Mutating a nanobody against a Streptomyces helix-turn-helix domain-containing protein

Target sequence: MEEQAFNTAVAGLIREARKRAGVTQVYLGRRAGLSRGSIANIEAGTQVPPLYRLALIALALNVQPAELLPPLQPDEAADLPARHAADVAAVWAQASKMRGDHGEG

Starting nanobody (VHH): QVQLVESGGGLVQSGDSLRLSCTASGRTSSIRVMGWYRQAPGKRRELVADIYRPGVTIYADSVKGRFTISRDNTKDTVYLQMNSLKPEDTAVYYCNARGQSAMENYWGKGTQVTVSS

Backbone model:
Amino acid sequence: MEEQAFNTAVAGLIREARKRAGVTQVYLGRRAGLSRGSIANIEAGTQVPPLYRLALIALALNVQPAELLPPLQPDEAADLPARHAADVAAVWAQASKMRGDHGEG
Amino acid sequence: QVQLVESGGGLVQSGDSLRLSCTASGRTSSIRVMGWYRQAPGKRRELVADIYRPGVTIYADSVKGRFTISRDNTKDTVYLQMNSLKPEDTAVYYCNARGQSAMENYWGKGTQVTVSS
Repeated sequence: MEEQAFNTAVAGLIREARKRAGVTQVYLGRRAGLSRGSIANIEAGTQVPPLYRLALIALALNVQPAELLPPLQPDEAADLPARHAADVAAVWAQASKMRGDHGEG
Repeated sequence: QVQLVESGGGLVQSGDSLRLSCTASGRTSSIRVMGWYRQAPGKRRELVADIYRPGVTIYADSVKGRFTISRDNTKDTVYLQMNSLKPEDTAVYYCNARGQSAMENYWGKGTQVTVSS
């Protein structure tokens, strides 16, 4: 999944969760420590929420943070172009062994 | 376990339409997203379209405006309406379903779509 498609999905998932909760962007911003404008940009996919703000958004919307994220595609990770393969391999190795020891591009 | 069954593939001419269907069965309550991937000979499998449980849809740039994904929530069935088909859309189309765990990743057997000039 390309980064732009990922961010668009997150934006849509947040917006749909807010609509289901029946709350305004102003209210959600207040609960997440963000301006209404930031919530609008996040829901439009033009601003990416910091990780902690995503957690506060999820809390305010009465959902788990994972419900606001696209599920991973493990086969996609195996198919990544060489330019990303080292980064993905490092993440998987660290997750498996709880050790990371790489700096590469 | 989840099983996915695709249907609707075939041979059509450039400019024609096709509609693919995929029905999920088994323990489908854990599924968060269903979608379509395609793979042409000698190429990587690529996302075509996803539909998330809340109804959010995502499309590959190459199919935006021509393809539409939809879902019948009462039947665990997703559809891919493919309009204005081009020879470059020729591929095996796979239904995919993903759950909350990365290990909840299910694939159909695929259906061939061939678009002739």

The site on this Streptomyces protein combines helical residues, including A9, L13, E16, A66 and E67, with a proline-rich loop from L69 to D79. Numbering is sequential along each chain and follows no antibody scheme. Every structure and binding outcome here is computed, and none is measured. Each mutant alters the working design, the best nanobody so far, and is compared with it.

1. Problem: Binder R98 hydrogen-bonds to the target's P71 backbone and lies against P71 and Q73, while binder A102 grazes target P74. Where does R98F/A102L stand relative to the working design? Solution: Far behind in predicted binding, with no reliable bound pose. Phenylalanine cannot supply arginine's hydrogen bond, a plausible cause, though A102L may contribute.

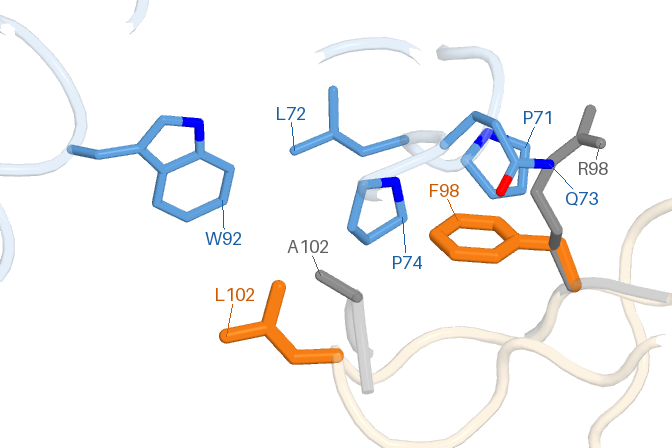
R98F/A102L overlaid near target P71, Q73 and P74, with old side chains gray, new ones orange and target residues blue. In every panel, a dashed line is a polar contact in that particular model; a bond that most other predictions lack is treated as absent in the text.

2. Problem: Binder Y52 rests against target A9, L13, P70 and P71, and binder Q100 brushes target A66. Is Y52V/Q100I a stronger binder, a weaker one or unchanged? Solution: A much weaker binder, as predicted, with no dependable placement. Valine may be too short to bridge the target's helix and loop.

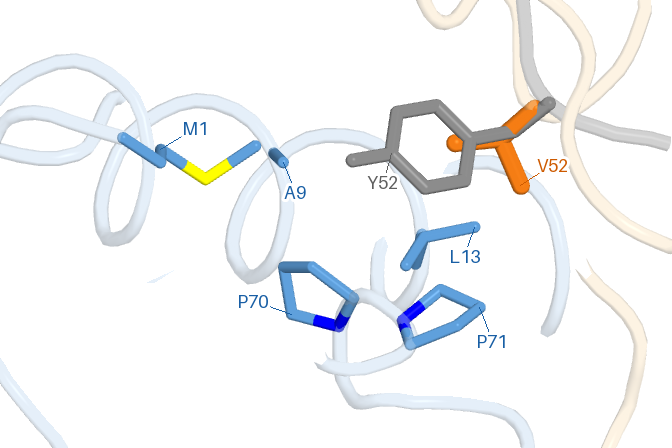
Y52V overlaid near target A9, L13, P70 and P71.

3. Problem: Binder R32 hydrogen-bonds to the target backbone at A66, E67 and L69 and touches E67 and P71; binder Q100 grazes target A66. True or false: R32F/Q100H boosts affinity. Solution: True, predicted affinity rises, and both mutations are kept. F32 meets target L13, E67 and P71, while H100 bonds to the target's A66 backbone and touches A66 and P71. Binder N105 loses its bond to target Q73, and binder W107 its packing there. The pair may gain by burying nonpolar surface while preserving one backbone bond.

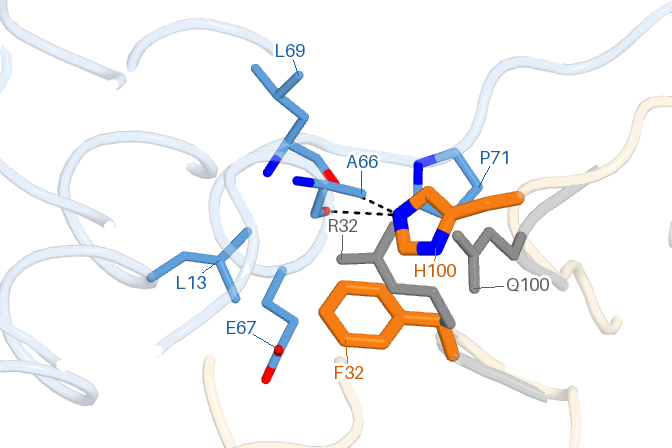
R32F/Q100H with target L13, A66, E67 and P71.

4. Problem: Binder I58 contacts target T8 and A9, and binder A102 just reaches target P74. Would I58L/A102I strengthen the grip? Solution: Yes, modelled binding strengthens, and this becomes the working design. L58 keeps only target T8, while I102 lies against target L72 and P74. Binder N105 and W107 recover their contacts with target Q73, though binder H100 leaves target P71. Fuller coverage of the loop may explain the gain, but neither mutation is tested alone.

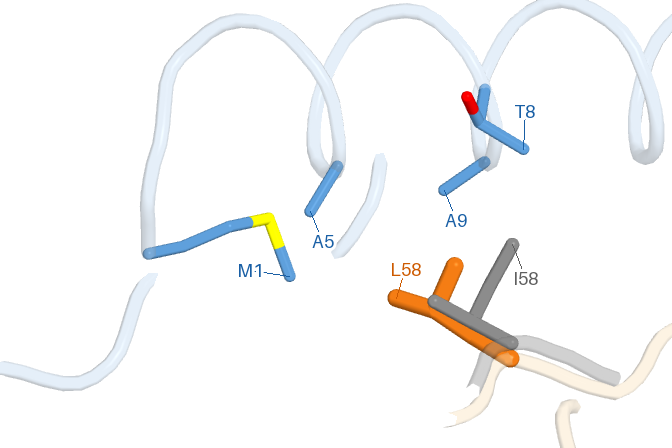
I58L with target A5, T8 and A9.

5. Problem: Binder P54 sits against target L13 and E16; binder R98 bonds to the target's P71 backbone and touches Q73. Where does P54T/R98K stand against the working design? Solution: Far behind by prediction, with no trustworthy pose. Lysine keeps the charge but may miss arginine's reach and bonding geometry, and threonine may loosen a turn that proline holds rigid.

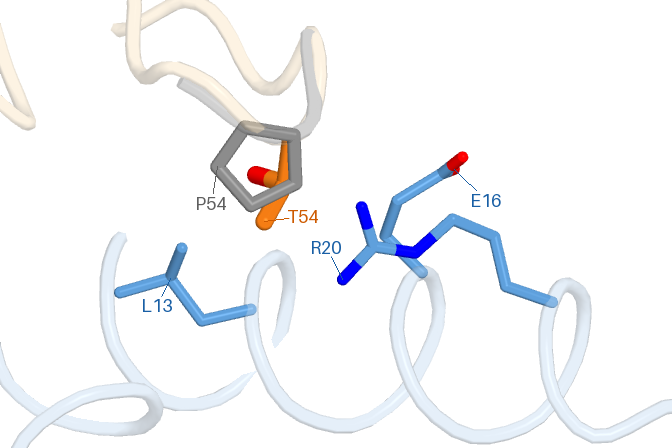
P54T overlaid near target L13, E16 and R20.

6. Problem: Binder F32 touches target L13, E67 and P71, and binder G99 skims target P71. Which bin suits F32Y/G99Y: stronger, weaker or unchanged? Solution: Weaker in the prediction. Y32 bonds to the target's E67 backbone but leaves L13, and Y99 still hardly meets target P71. Binder H100 gains a bond to the target's L69 backbone, and both it and binder R98 settle against target P71. However, binder R98 loses its bond to that proline, binder Y52 its contact there, and binder N96 its bond to target Q73. These losses apparently outweigh the gains.

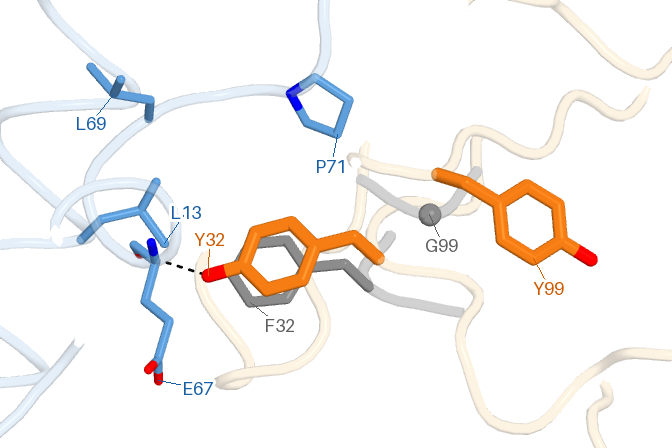
F32Y/G99Y with target L13, E67, L69 and P71.

7. Problem: Binder L58 touches target T8, and binder R98 holds the target's P71 backbone and lies along Q73. True or false: L58R/R98I raises affinity. Solution: False; computed affinity falls sharply, and no reliable complex emerges. Isoleucine cannot make the side-chain hydrogen bond, and a long, charged residue at 58 may suit the target's small helix residues poorly.

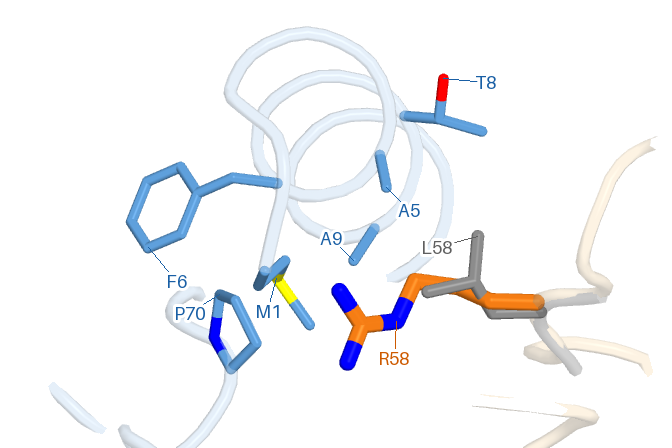
L58R overlaid near target A5, T8 and A9.

8. Problem: Binder Y52 spans target A9, L13, P70 and P71, and binder R98 engages target P71 and Q73. Would Y52L/R98L tighten binding? Solution: No, the expected grip is far weaker and the pose uncertain. Leucine offers neither a broad ring nor a hydrogen-bonding tip, so either loss could be responsible.

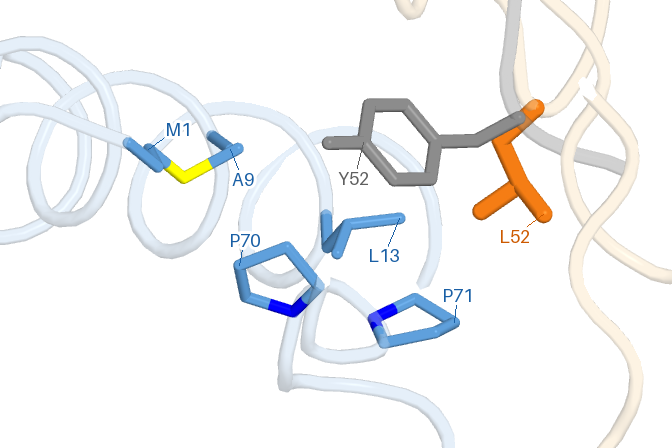
Y52L overlaid near target A9, L13, P70 and P71.

9. Problem: Binder P54 contacts target L13 and E16; binder N105 hydrogen-bonds to target Q73 and D75 and touches P74. Is P54R/N105L ahead of, behind or level with the working design? Solution: Far behind in modelled binding, without a credible pose. Leucine cannot replace asparagine's polar bonds, and removing proline may also unsettle CDR2.

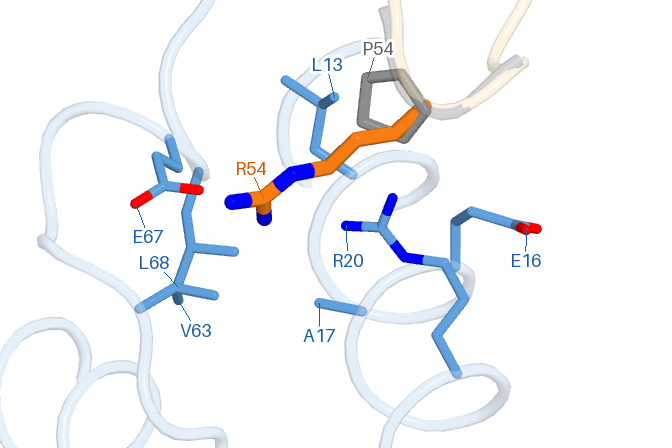
P54R overlaid near target L13, E16, R20 and E67.

10. Problem: Binder L58 leans on target T8, and binder H100 on target A66. Does L58F/H100I sort as stronger, weaker or unchanged? Solution: Much weaker by computation, with no dependable placement. These modest contacts hardly explain so large a drop, although both mutants with isoleucine at 100 fare badly, suggesting a poor fit there.

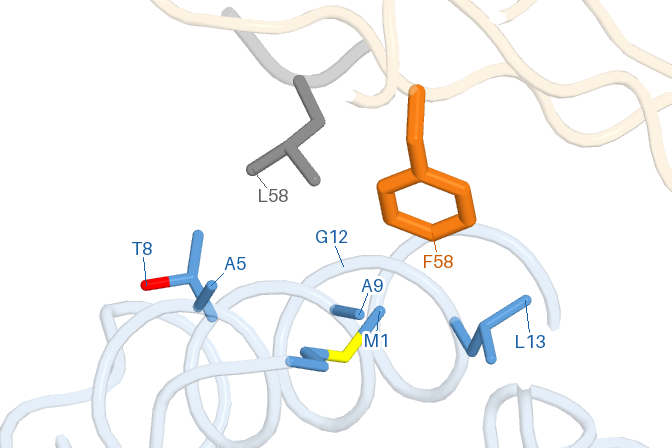
L58F with target A5, T8, A9 and G12.

11. Problem: Binder V33 touches target P71, and binder E104 has no lasting target contact. True or false: V33A/E104D improves affinity. Solution: True, predicted affinity goes up, and both mutations carry forward. A33 still touches target P71, and D104 stays unengaged. The binder's P54 backbone now bonds to target R20, while binder H100 bonds to the target's L69 backbone and regains P71. The smaller alanine may let its neighbors settle closer, though E104D could act indirectly.

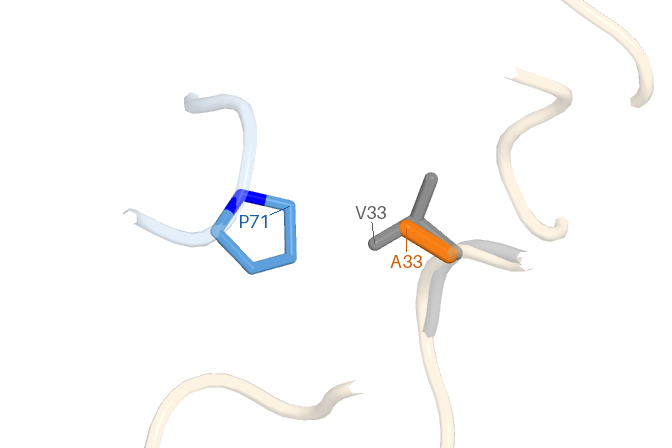
V33A with target P71.

12. Problem: Binder Y52 covers target A9, L13, P70 and P71, and binder V56 fits against target G12, L13 and E16. Would Y52I/V56Y strengthen the grip? Solution: No, it greatly weakens the predicted grip, leaving no reliable pose. Isoleucine may cover too little of the patch, while tyrosine may crowd the helix at target G12.

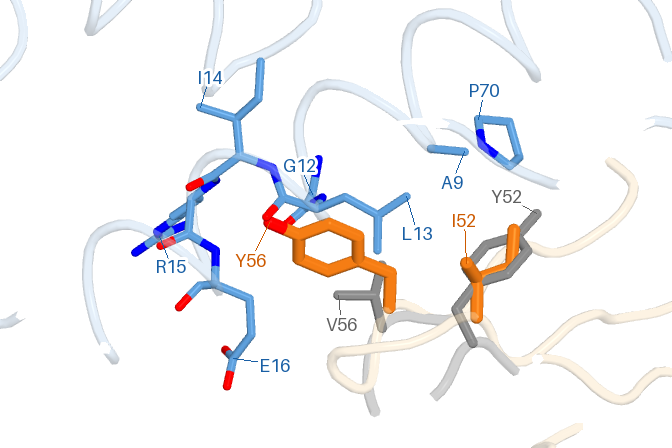
Y52I/V56Y overlaid near target A9, G12, L13 and E16.

13. Problem: Binder Y52 bridges target A9, L13, P70 and P71; binder N105 bonds to target Q73 and D75 and touches P74. How does Y52W/N105R compare with the working design? Solution: It is predicted to fall far behind, and its placement is unresolved. Tryptophan is aromatic but may be too bulky, and arginine may overshoot asparagine's partners despite the negative charge on target D75.

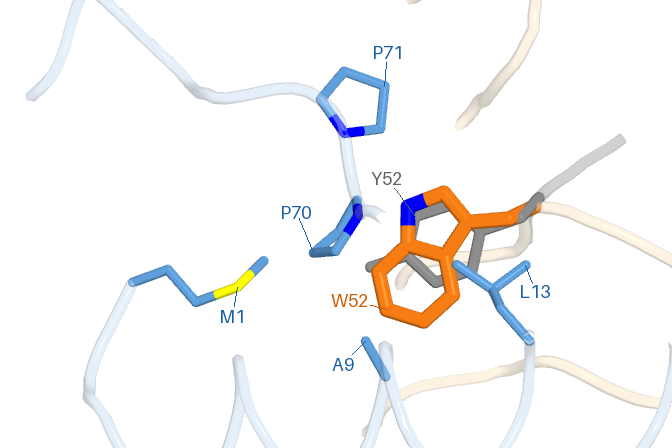
Y52W overlaid near target A9, L13, P70 and P71.

14. Problem: Binder F32 meets target L13, E67 and P71; binder P54 touches target L13 and bonds through its backbone to target R20. Is F32L/P54E stronger, weaker or unchanged? Solution: Far weaker in the model, with no convincing complex. Leucine may fill less space than the ring, and glutamate brings flexibility and a possible repulsion from target E16.

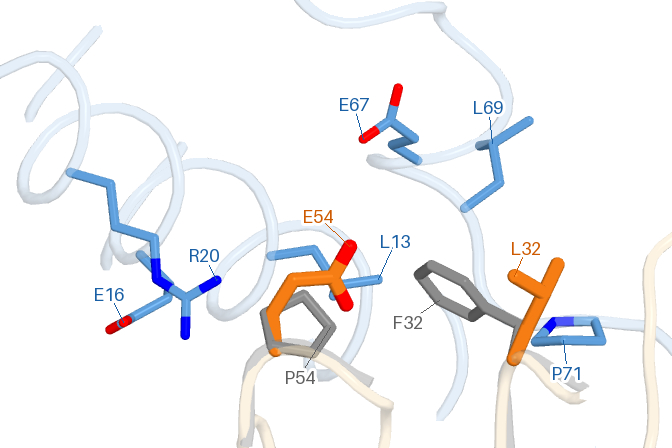
F32L/P54E overlaid near target L13, E16, R20 and P71.

15. Problem: Binder R53 and M103 make no persistent target contact. True or false: R53K/M103L boosts affinity. Solution: False; expected affinity stays about level, and the working design is retained. Neither new residue engages the target steadily, which probably explains why these conservative mutations matter little.

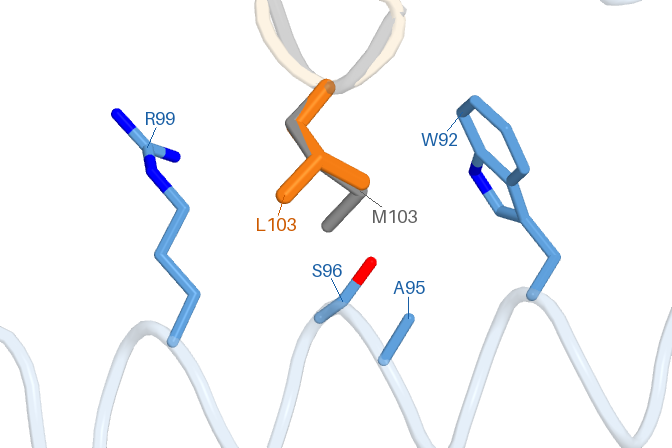
M103L with target W92, A95, S96 and R99.

16. Problem: Binder G99 grazes target P71, and binder I102 rests on target P74. Would G99A/I102P tighten the hold? Solution: No, the computed hold is much weaker, with no trustworthy pose. Both mutations restrict the backbone and may distort CDR3, which carries many of the interface's hydrogen bonds.

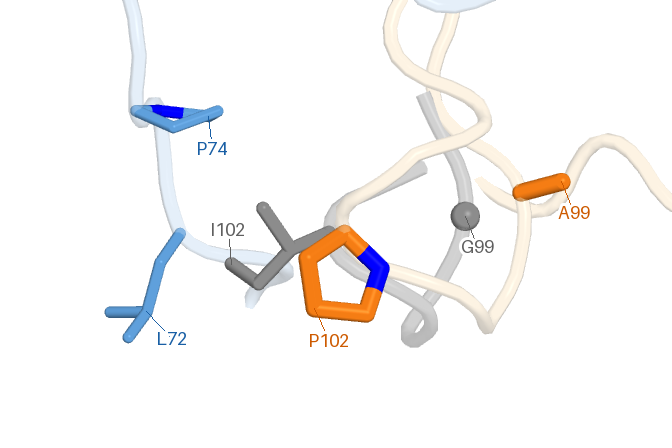
G99A/I102P overlaid near target L72 and P74.

The best design is mutant 11, which carries R32F/V33A/I58L/Q100H/A102I/E104D. It is predicted to bind far better than the start, with a confidently modelled interface.

Final sequence: QVQLVESGGGLVQSGDSLRLSCTASGRTSSIFAMGWYRQAPGKRRELVADIYRPGVTLYADSVKGRFTISRDNTKDTVYLQMNSLKPEDTAVYYCNARGHSIMDNYWGKGTQVTVSS

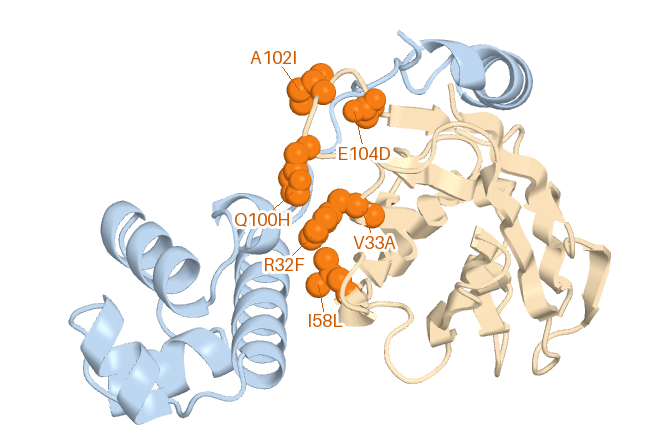
The final complex, with the target pale blue, the binder pale orange and side chains that differ from the start as orange spheres.

The predictions favor a binder that covers target L13, P70 and P71 with nonpolar surface: phenylalanine at binder position 32, tyrosine at 52 and a small residue at 33. Binder P54, V56 and L58 follow the target helix. Along target residues 66 to 75, the favored side chains form hydrogen bonds. Binder H100 and R98 hold the backbone, while binder N96, N105 and W107 hold target Q73 and D75 between them. Binder I102 adds nonpolar contact with target P74.

The predictions disfavor replacing binder Y52, P54, R98 or N105, since every mutant that does so falls far behind. They also caution against arginine or phenylalanine at 58, tyrosine or leucine at 32, isoleucine at 100 and a more constrained CDR3 backbone. Because all mutations come in pairs, each single-position preference remains an inference, best supported at binder Y52 and R98.